# Nanobody substitutions against a DUF4258 protein

The target is a DUF4258 domain-containing protein from Chloroflexota. Its binding site spans a face of β-strands, the neighboring loops and part of a helix, mixing aliphatic side chains with polar and charged ones.

Target sequence: MTRYTRHARSQMALRRISEAEVEEVLRRYHTHYKDRQDNDIYVGHPGGRRVKVVVAKHSEPPLIITAAD

Starting nanobody (VHH): QVQLVESGGGPVEAGGSLRLSCAASGRTLSIFTMAWFRQAPGKEREFLSVLLWDFGRTSIADSVKGRFTMSRDPAKITVYLQMNGLKPEDTAVYYCAAYNDYVFDGSYSEKDFGDWGQGTQVTVSS

The two are predicted to dock like this:
């Protein structure tokens, strides 16, 4: 089950990004890369708008550290 | 608003070491990303290192990798830059910066950060 940091929940509430949208990005992303911090970045368009999701490296189950549009 | 105060700069001989500190106060619960930059006279601010506050995880710019290390003390709400093997070309004003979210581009430019310290001067003599 995907986990969310307090920071991630705060940013998602601010940007009106739902957990369902995050989970859809993780299933159906068009872009995935590791950034300079070695975290996984996923980008998708759930519902037709861009959502970027940062997953903490080596997290299992996945830990979402932020999401942005 | 987060207030950032750098300290620990000063004159140092080539080959020497310094440890810079940046103490944060104010809305510190909003801090997510902290970074060190430097600016030599006549140059743009250069990214040196970044730390994700909640994780203590750091990344360092290639130009100073192996010589500079970033760390934090969560009890003091403070980040550090340990600088070893200093060279005259390291002479600059060193700045601490903070941002309230993740920086996605990984380029870490001056415009990505919202709060800045006043800077501390490091002068490396040959």
């Amino acid at each position: 089950m995907t986990r969310y940091t307090r920071h991630a929940r705060s940013q998602m509430a601010l940007r009106r990004i739902s957990e369902a949208e995050v989970e859809e990005v993780l299933r159906r992303y068009h872009t995935h890369y590791k950034d300079r911090q070695d975290n996984d970045i996923y980008v998708g368009h759930p519902g037709g708008r861009r959502v970027k999701v940062v997953v903490a490296k080596h997290s299992e189950p996945p830990l979402i550290i932020t999401a942005a549009d | 608003q987060v207030q950032l105060v750098e300290s620990g700069g000063g004159p140092v001989e080539a080959g020497g070491s310094l440890r810079l500190s940046c103490a944060a106060s104010g809305r510190t619960l909003s801090i997510f990303t902290m970074a060190w930059f430097r600016q030599a006279p006549g140059k743009e601010r250069e990214f040196l290192s970044v730390l994700l506050w909640d994780f203590g995880r750091t990344s360092i710019a290639d130009s100073v990798k192996g010589r500079f290390t970033m760390s934090r003390d969560p009890a003091k709400i403070t980040v550090y830059l340990q600088m070893n093997g200093l060279k005259p070309e390291d002479t600059a004003v060193y700045y601490c910066a903070a941002y309230n979210d993740y920086v996605f581009d990984g380029s870490y430019s001056e415009k990505d950060f919202g709060d800045w310290g006043q800077g501390t001067q490091v002068t490396v003599s040959s």

Residues are numbered sequentially along each chain, without an antibody numbering scheme. All structures and binding outcomes here are computed, and none has been measured.

## 1. F32V

This CDR1 substitution ranks worse than the starting design. The binder's Phe32 rests against target His7, and with valine the complex cannot be modelled reliably. In this background, the short branched side chain probably cannot replace the ring's broad surface.

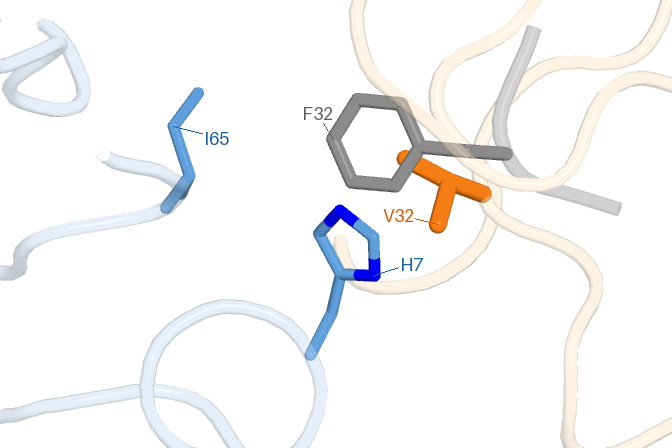
F32V near target His7 and Ile65, with the old side chain gray, the new one orange and target residues blue. Each close-up shows one of several predicted models, with close polar atoms joined by dashes; a bond that most other predictions lack is treated as absent in the text.

## 2. F32Q

With glutamine at the same position, the modelled interaction also gets weaker, and no convincing binding geometry emerges. Glutamine reaches farther than valine, but a flexible polar amide seems a poor stand-in for the ring against target His7. Phe32 stays.

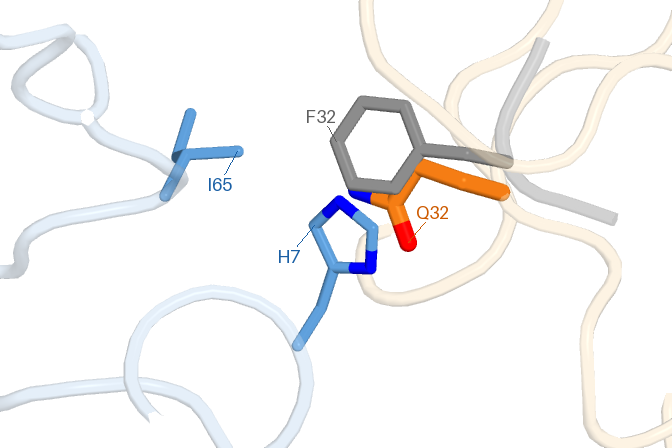
F32Q beside target His7 and Ile65.

## 3. F55D and D101N

Combining F55D in CDR2 with D101N in CDR3 is computed to be unfavorable, so neither is kept. Binder Phe55 lies against target Ile65, while binder Asp101 hydrogen-bonds to target His7 and Thr66, touches Gln11 and forms a salt bridge with Arg15. The variant has no dependable placement. Either putting a charge beside isoleucine or removing the salt bridge could be responsible.

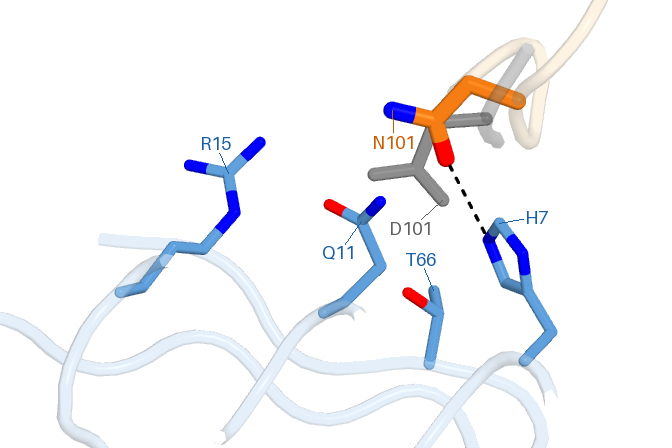
D101N with target His7, Gln11, Arg15 and Thr66.

## 4. F104L

With F104L in CDR3, the nanobody is predicted to bind more tightly and becomes the best design so far. Phe104 lies across target Lys52, Val54, Thr66 and Ala68, whereas leucine touches only Lys52. Elsewhere, binder Asp101 gains packing against target Thr66, binder Arg57 loses its hydrogen bond to target Asn39, and binder Tyr102 loses contact with target Ile41.

These contacts do not readily explain the gain. Perhaps the smaller side chain lets CDR3 settle more comfortably on the strands.

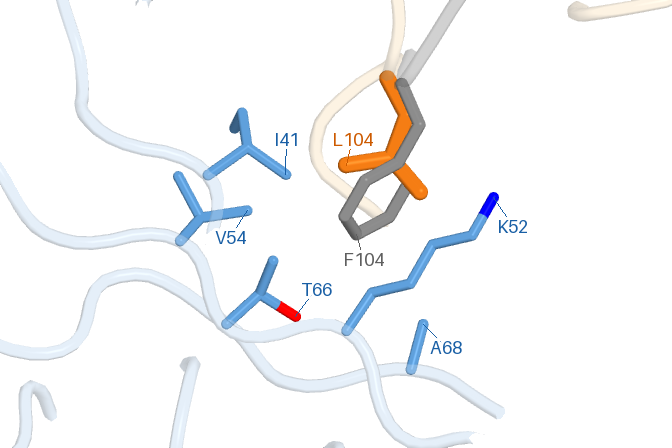
F104L among target Ile41, Lys52, Val54, Thr66 and Ala68.

## 5. F32V

On the Leu104 background, F32V is predicted to be strongly deleterious and is dropped. Binder Phe32 now touches target Ile65 as well as His7, so this arrangement may depend heavily on its ring. Valine again yields no reliable complex.

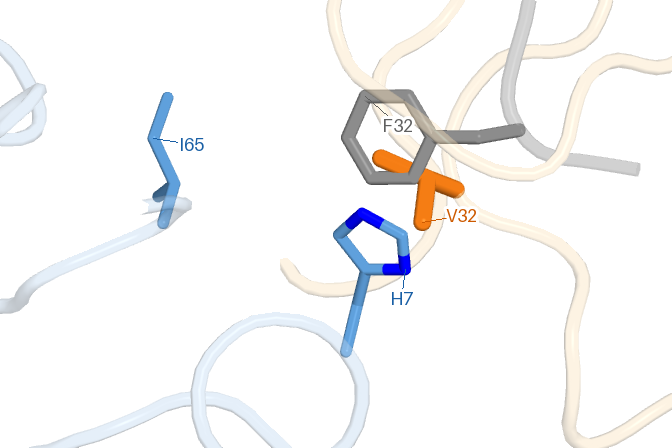
F32V next to target His7 and Ile65.

## 6. F32S, Y99E and Y102L

This variant, with F32S in CDR1 and Y99E and Y102L in CDR3, ranks far worse and is discarded. It removes the Phe32 ring and also binder Tyr102, which hydrogen-bonds to target Asp35 and Asn39 while lying against Val54 and Thr66. Leucine's side chain cannot make those bonds. Binder Tyr99 only grazes target Arg15. The new geometry is uncertain, and the effects cannot be separated.

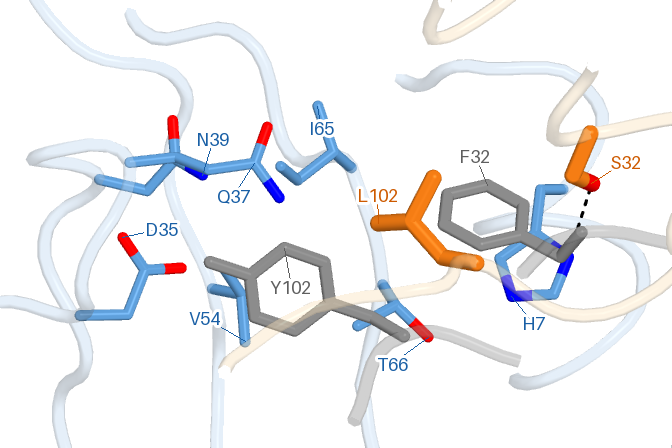
Y102L and F32S with target His7, Asp35, Asn39, Val54, Ile65 and Thr66.

## 7. F32V and D54E

When F32V is paired with D54E in CDR2, the modelled interaction gets much weaker, and the pair is not kept. Binder Asp54 has no consistent partner on the target, and the variant cannot be placed with confidence. Lengthening the acid apparently does not compensate here for taking the Phe32 ring from target His7 and Ile65.

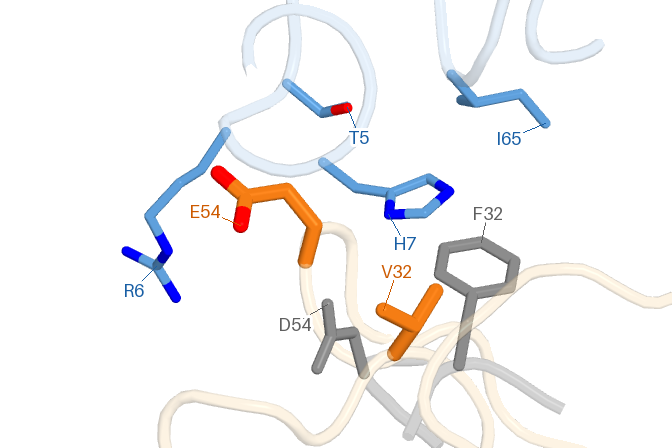
F32V and D54E near target Thr5, Arg6, His7 and Ile65.

## 8. R57K

The CDR2 substitution R57K is predicted to be roughly neutral, so arginine stays. Binder Arg57 sits against the target's Lys57, bringing positive charges together. The new lysine hydrogen-bonds to the backbone of target Gln37 but stays near that like charge, which may be why little changes.

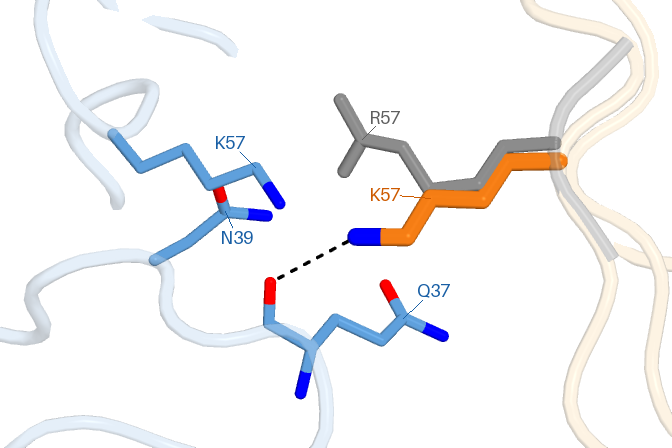
R57K with target Gln37, Asn39 and Lys57.

## 9. R57T

The R57T variant is predicted to bind more weakly and is set aside. Threonine removes the like charge beside target Lys57, yet no well-defined complex results. In this background, the long side chain's packing may be worth more than relief from repulsion, or a β-branched residue may fit poorly.

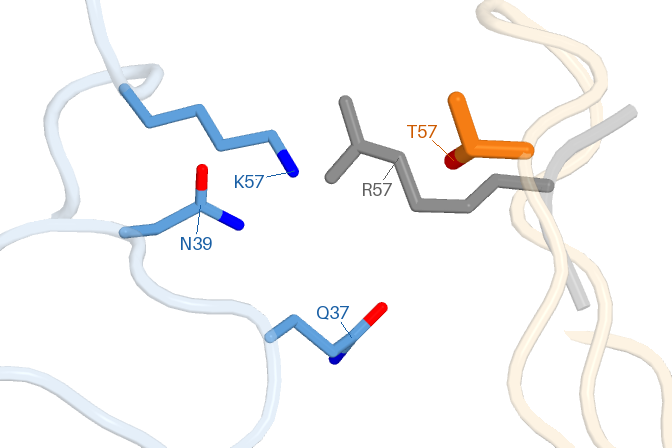
R57T beside target Gln37, Asn39 and Lys57.

## 10. F32V, D54E and R57S

Together, F32V, D54E and R57S are computed to be highly unfavorable, leaving the best design so far unchanged. Serine removes the positive charge next to target Lys57 but does not rescue the pair from variant 7. The model is too uncertain to assign new contacts.

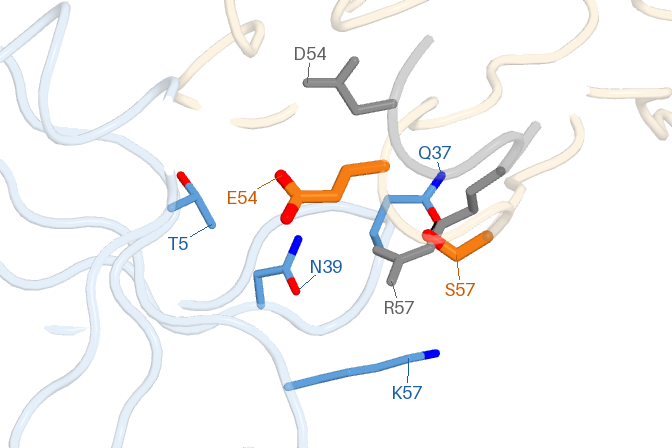
R57S and D54E with target Thr5, Gln37, Asn39 and Lys57.

## 11. L52N, D101L and Y102V

Combining L52N in CDR2 with D101L and Y102V in CDR3 ranks far worse, and none is carried forward. Binder Leu52, which touches target Gln37, becomes polar. The CDR3 side chains lose the groups that bond to target His7, Arg15, Asp35, Asn39 and Thr66, and no trustworthy complex emerges. Losing that polar network is a plausible cause, though no substitution is isolated.

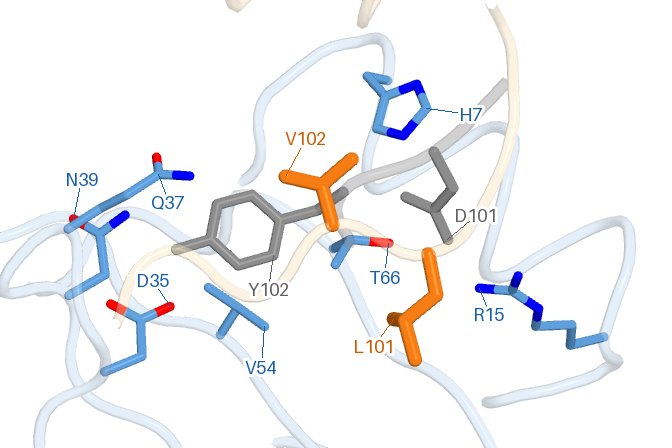
Y102V and D101L, overlaid on the earlier design's pose, near target His7, Arg15, Asp35, Asn39 and Thr66.

## 12. F32V, D54E and F55L

With F32V, D54E and F55L, the modelled interaction gets much stronger, and all three join Leu104 in the best design so far. Binder Val32 keeps contact with target His7 but gives up Ile65. Binder Phe55 has no stable contact in the preceding design, whereas Leu55 nestles against target Leu63 and Ile65. Binder Glu54 now lies along target Thr5 and Arg6 and hydrogen-bonds to the backbone of Arg6 and His7. Exposed amides at the start of a helix are natural partners for a carboxylate.

Binder Val50 and Leu52 gain contacts with target Gln37 and Ile65, respectively, and binder Arg57 trades its like-charge approach to target Lys57 for a hydrogen bond to that residue's backbone. Binder Asn100 and Asp101 lose contacts with target Gln11.

Only F55L separates this variant from variant 7, so it makes the difference when Val32 and Glu54 are present. Leucine may seat CDR2 on the aliphatic patch, bringing glutamate within reach of the helix and making the Phe32 ring dispensable.

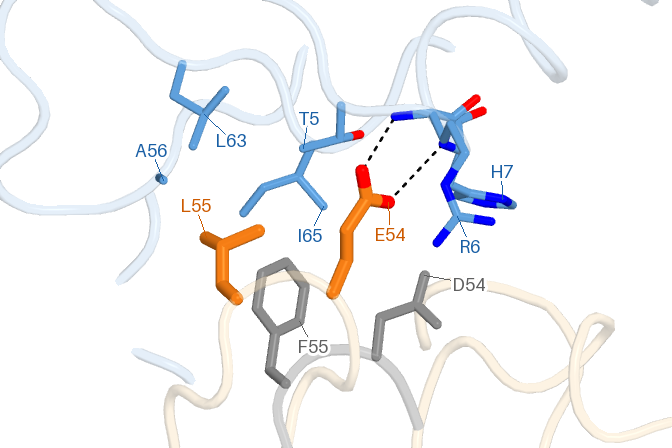
D54E and F55L with target Thr5, Arg6, His7, Leu63 and Ile65.

## 13. E54G

E54G is predicted to be strongly deleterious, so Glu54 is retained. Glycine has no side chain to lie along target Thr5 and Arg6 or bond to the helix backbone, and the binder's placement becomes uncertain. This suggests that glutamate is now an anchor, although added loop flexibility could contribute.

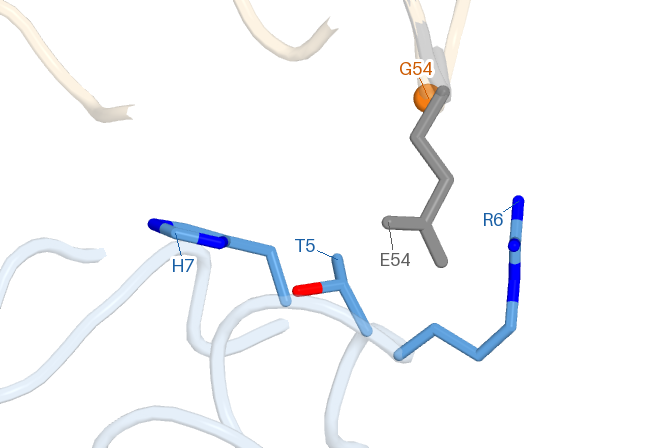
E54G, overlaid on the earlier design's pose, beside target Thr5, Arg6 and His7.

## 14. Y102F and D105S

The variant carrying Y102F and D105S in CDR3 is predicted to bind much more weakly and is dropped. Phenylalanine lacks the hydroxyl for hydrogen bonding to target Asp35 and Asn39. Binder Asp105 hydrogen-bonds to target Tyr33 and forms a salt bridge with Lys52, a charge pairing serine cannot supply. No reliable complex is obtained, and either loss could matter.

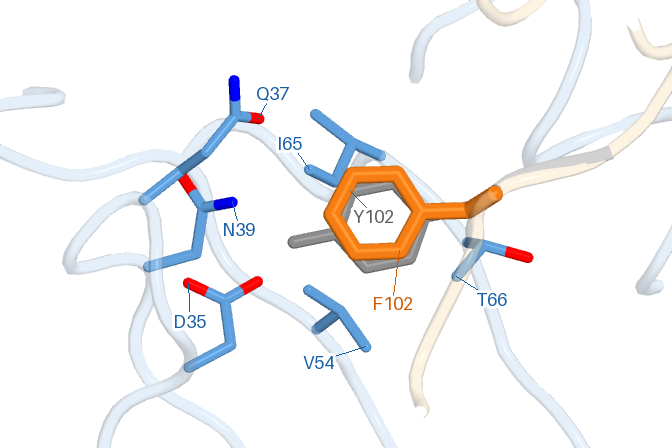
Y102F with target Asp35, Gln37, Asn39, Val54, Ile65 and Thr66.

## 15. Y102F and Y108W

Pairing Y102F with Y108W, also in CDR3, ranks far worse, so both tyrosines stay. Binder Tyr108 rests on target Arg36 and Gln37 and hydrogen-bonds to the latter, an arrangement bulkier tryptophan may disturb. The new contacts cannot be resolved. Y102F is shared with variant 14, which casts suspicion on the missing hydroxyl without isolating it.

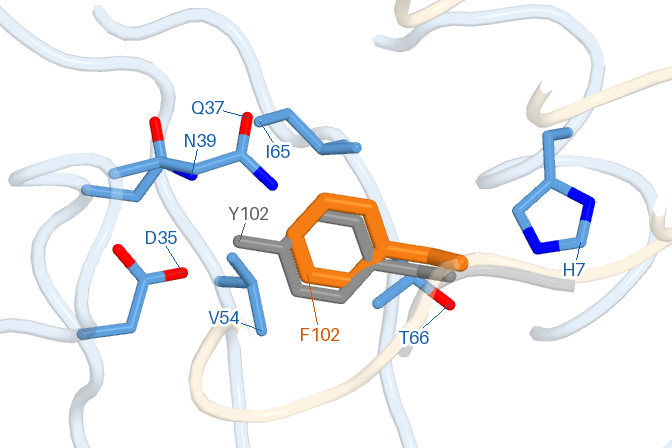
Y102F near target His7, Asp35, Gln37 and Asn39.

## 16. R57S and V103L

R57S in CDR2 with V103L in CDR3 is computed to be favorable, and both are kept. Binder Ser57 gives up arginine's hydrogen bond to the backbone of target Lys57 and only brushes that residue, but the backbone of binder Thr58 now bonds to it. Binder Leu103 lightly touches target Gln37, where valine has no persistent contact, and binder Asp101 loses its packing against target His7.

A small uncharged residue may suit the rearranged CDR2 beside the target's lysine, but neither substitution can be credited alone.

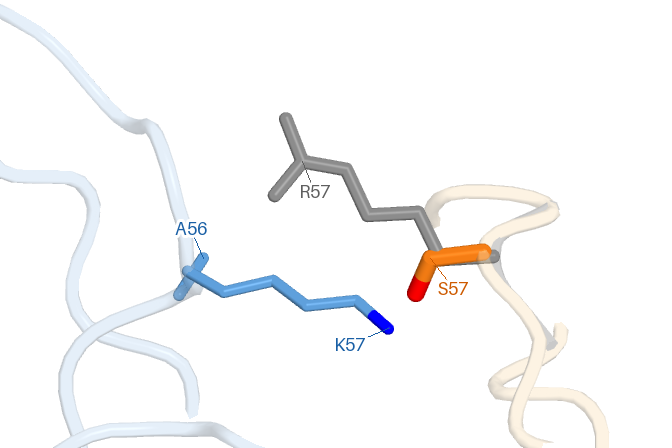
R57S beside target Ala56 and Lys57.

## The final design and what the target favors

Variant 16 is the best overall. It carries F32V, D54E, F55L, R57S, V103L and F104L, ranks far better than the start, and has a confidently predicted interface.

Final sequence: QVQLVESGGGPVEAGGSLRLSCAASGRTLSIVTMAWFRQAPGKEREFLSVLLWELGSTSIADSVKGRFTMSRDPAKITVYLQMNGLKPEDTAVYYCAAYNDYLLDGSYSEKDFGDWGQGTQVTVSS

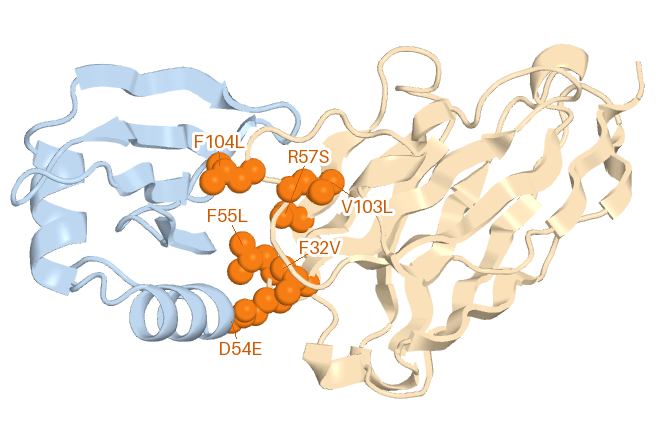
The final complex, with the target pale blue, the binder pale orange and side chains that differ from the start as orange spheres.

In CDR2, the predictions favor Leu55 on the target's Leu63 and Ile65, supported by binder Leu52, together with Glu54 reaching the target backbone at Arg6 and His7. With that combination, binder Val32 suffices against target His7. Without it, every variant that replaces Phe32 ranks worse.

In CDR3, the favored designs keep Asp101 bonded to target His7, Tyr102 to target Asp35 and Asn39, Asp105 to target Tyr33 and Lys52, and Tyr108 to target Gln37. These acids and tyrosines are changed only in combinations, so their individual importance is inferred. Leucine is preferred to phenylalanine at binder position 104, and Ser57 is favored alongside Leu103 in the final setting, although removing that positive charge does not help in every background.

The predictions argue against glycine at binder position 54 and against combinations that strip CDR3 of its carboxylates or tyrosine hydroxyls. Overall, they favor aliphatic side chains on the target's hydrophobic strand residues, with acids and tyrosines meeting the polar groups around them.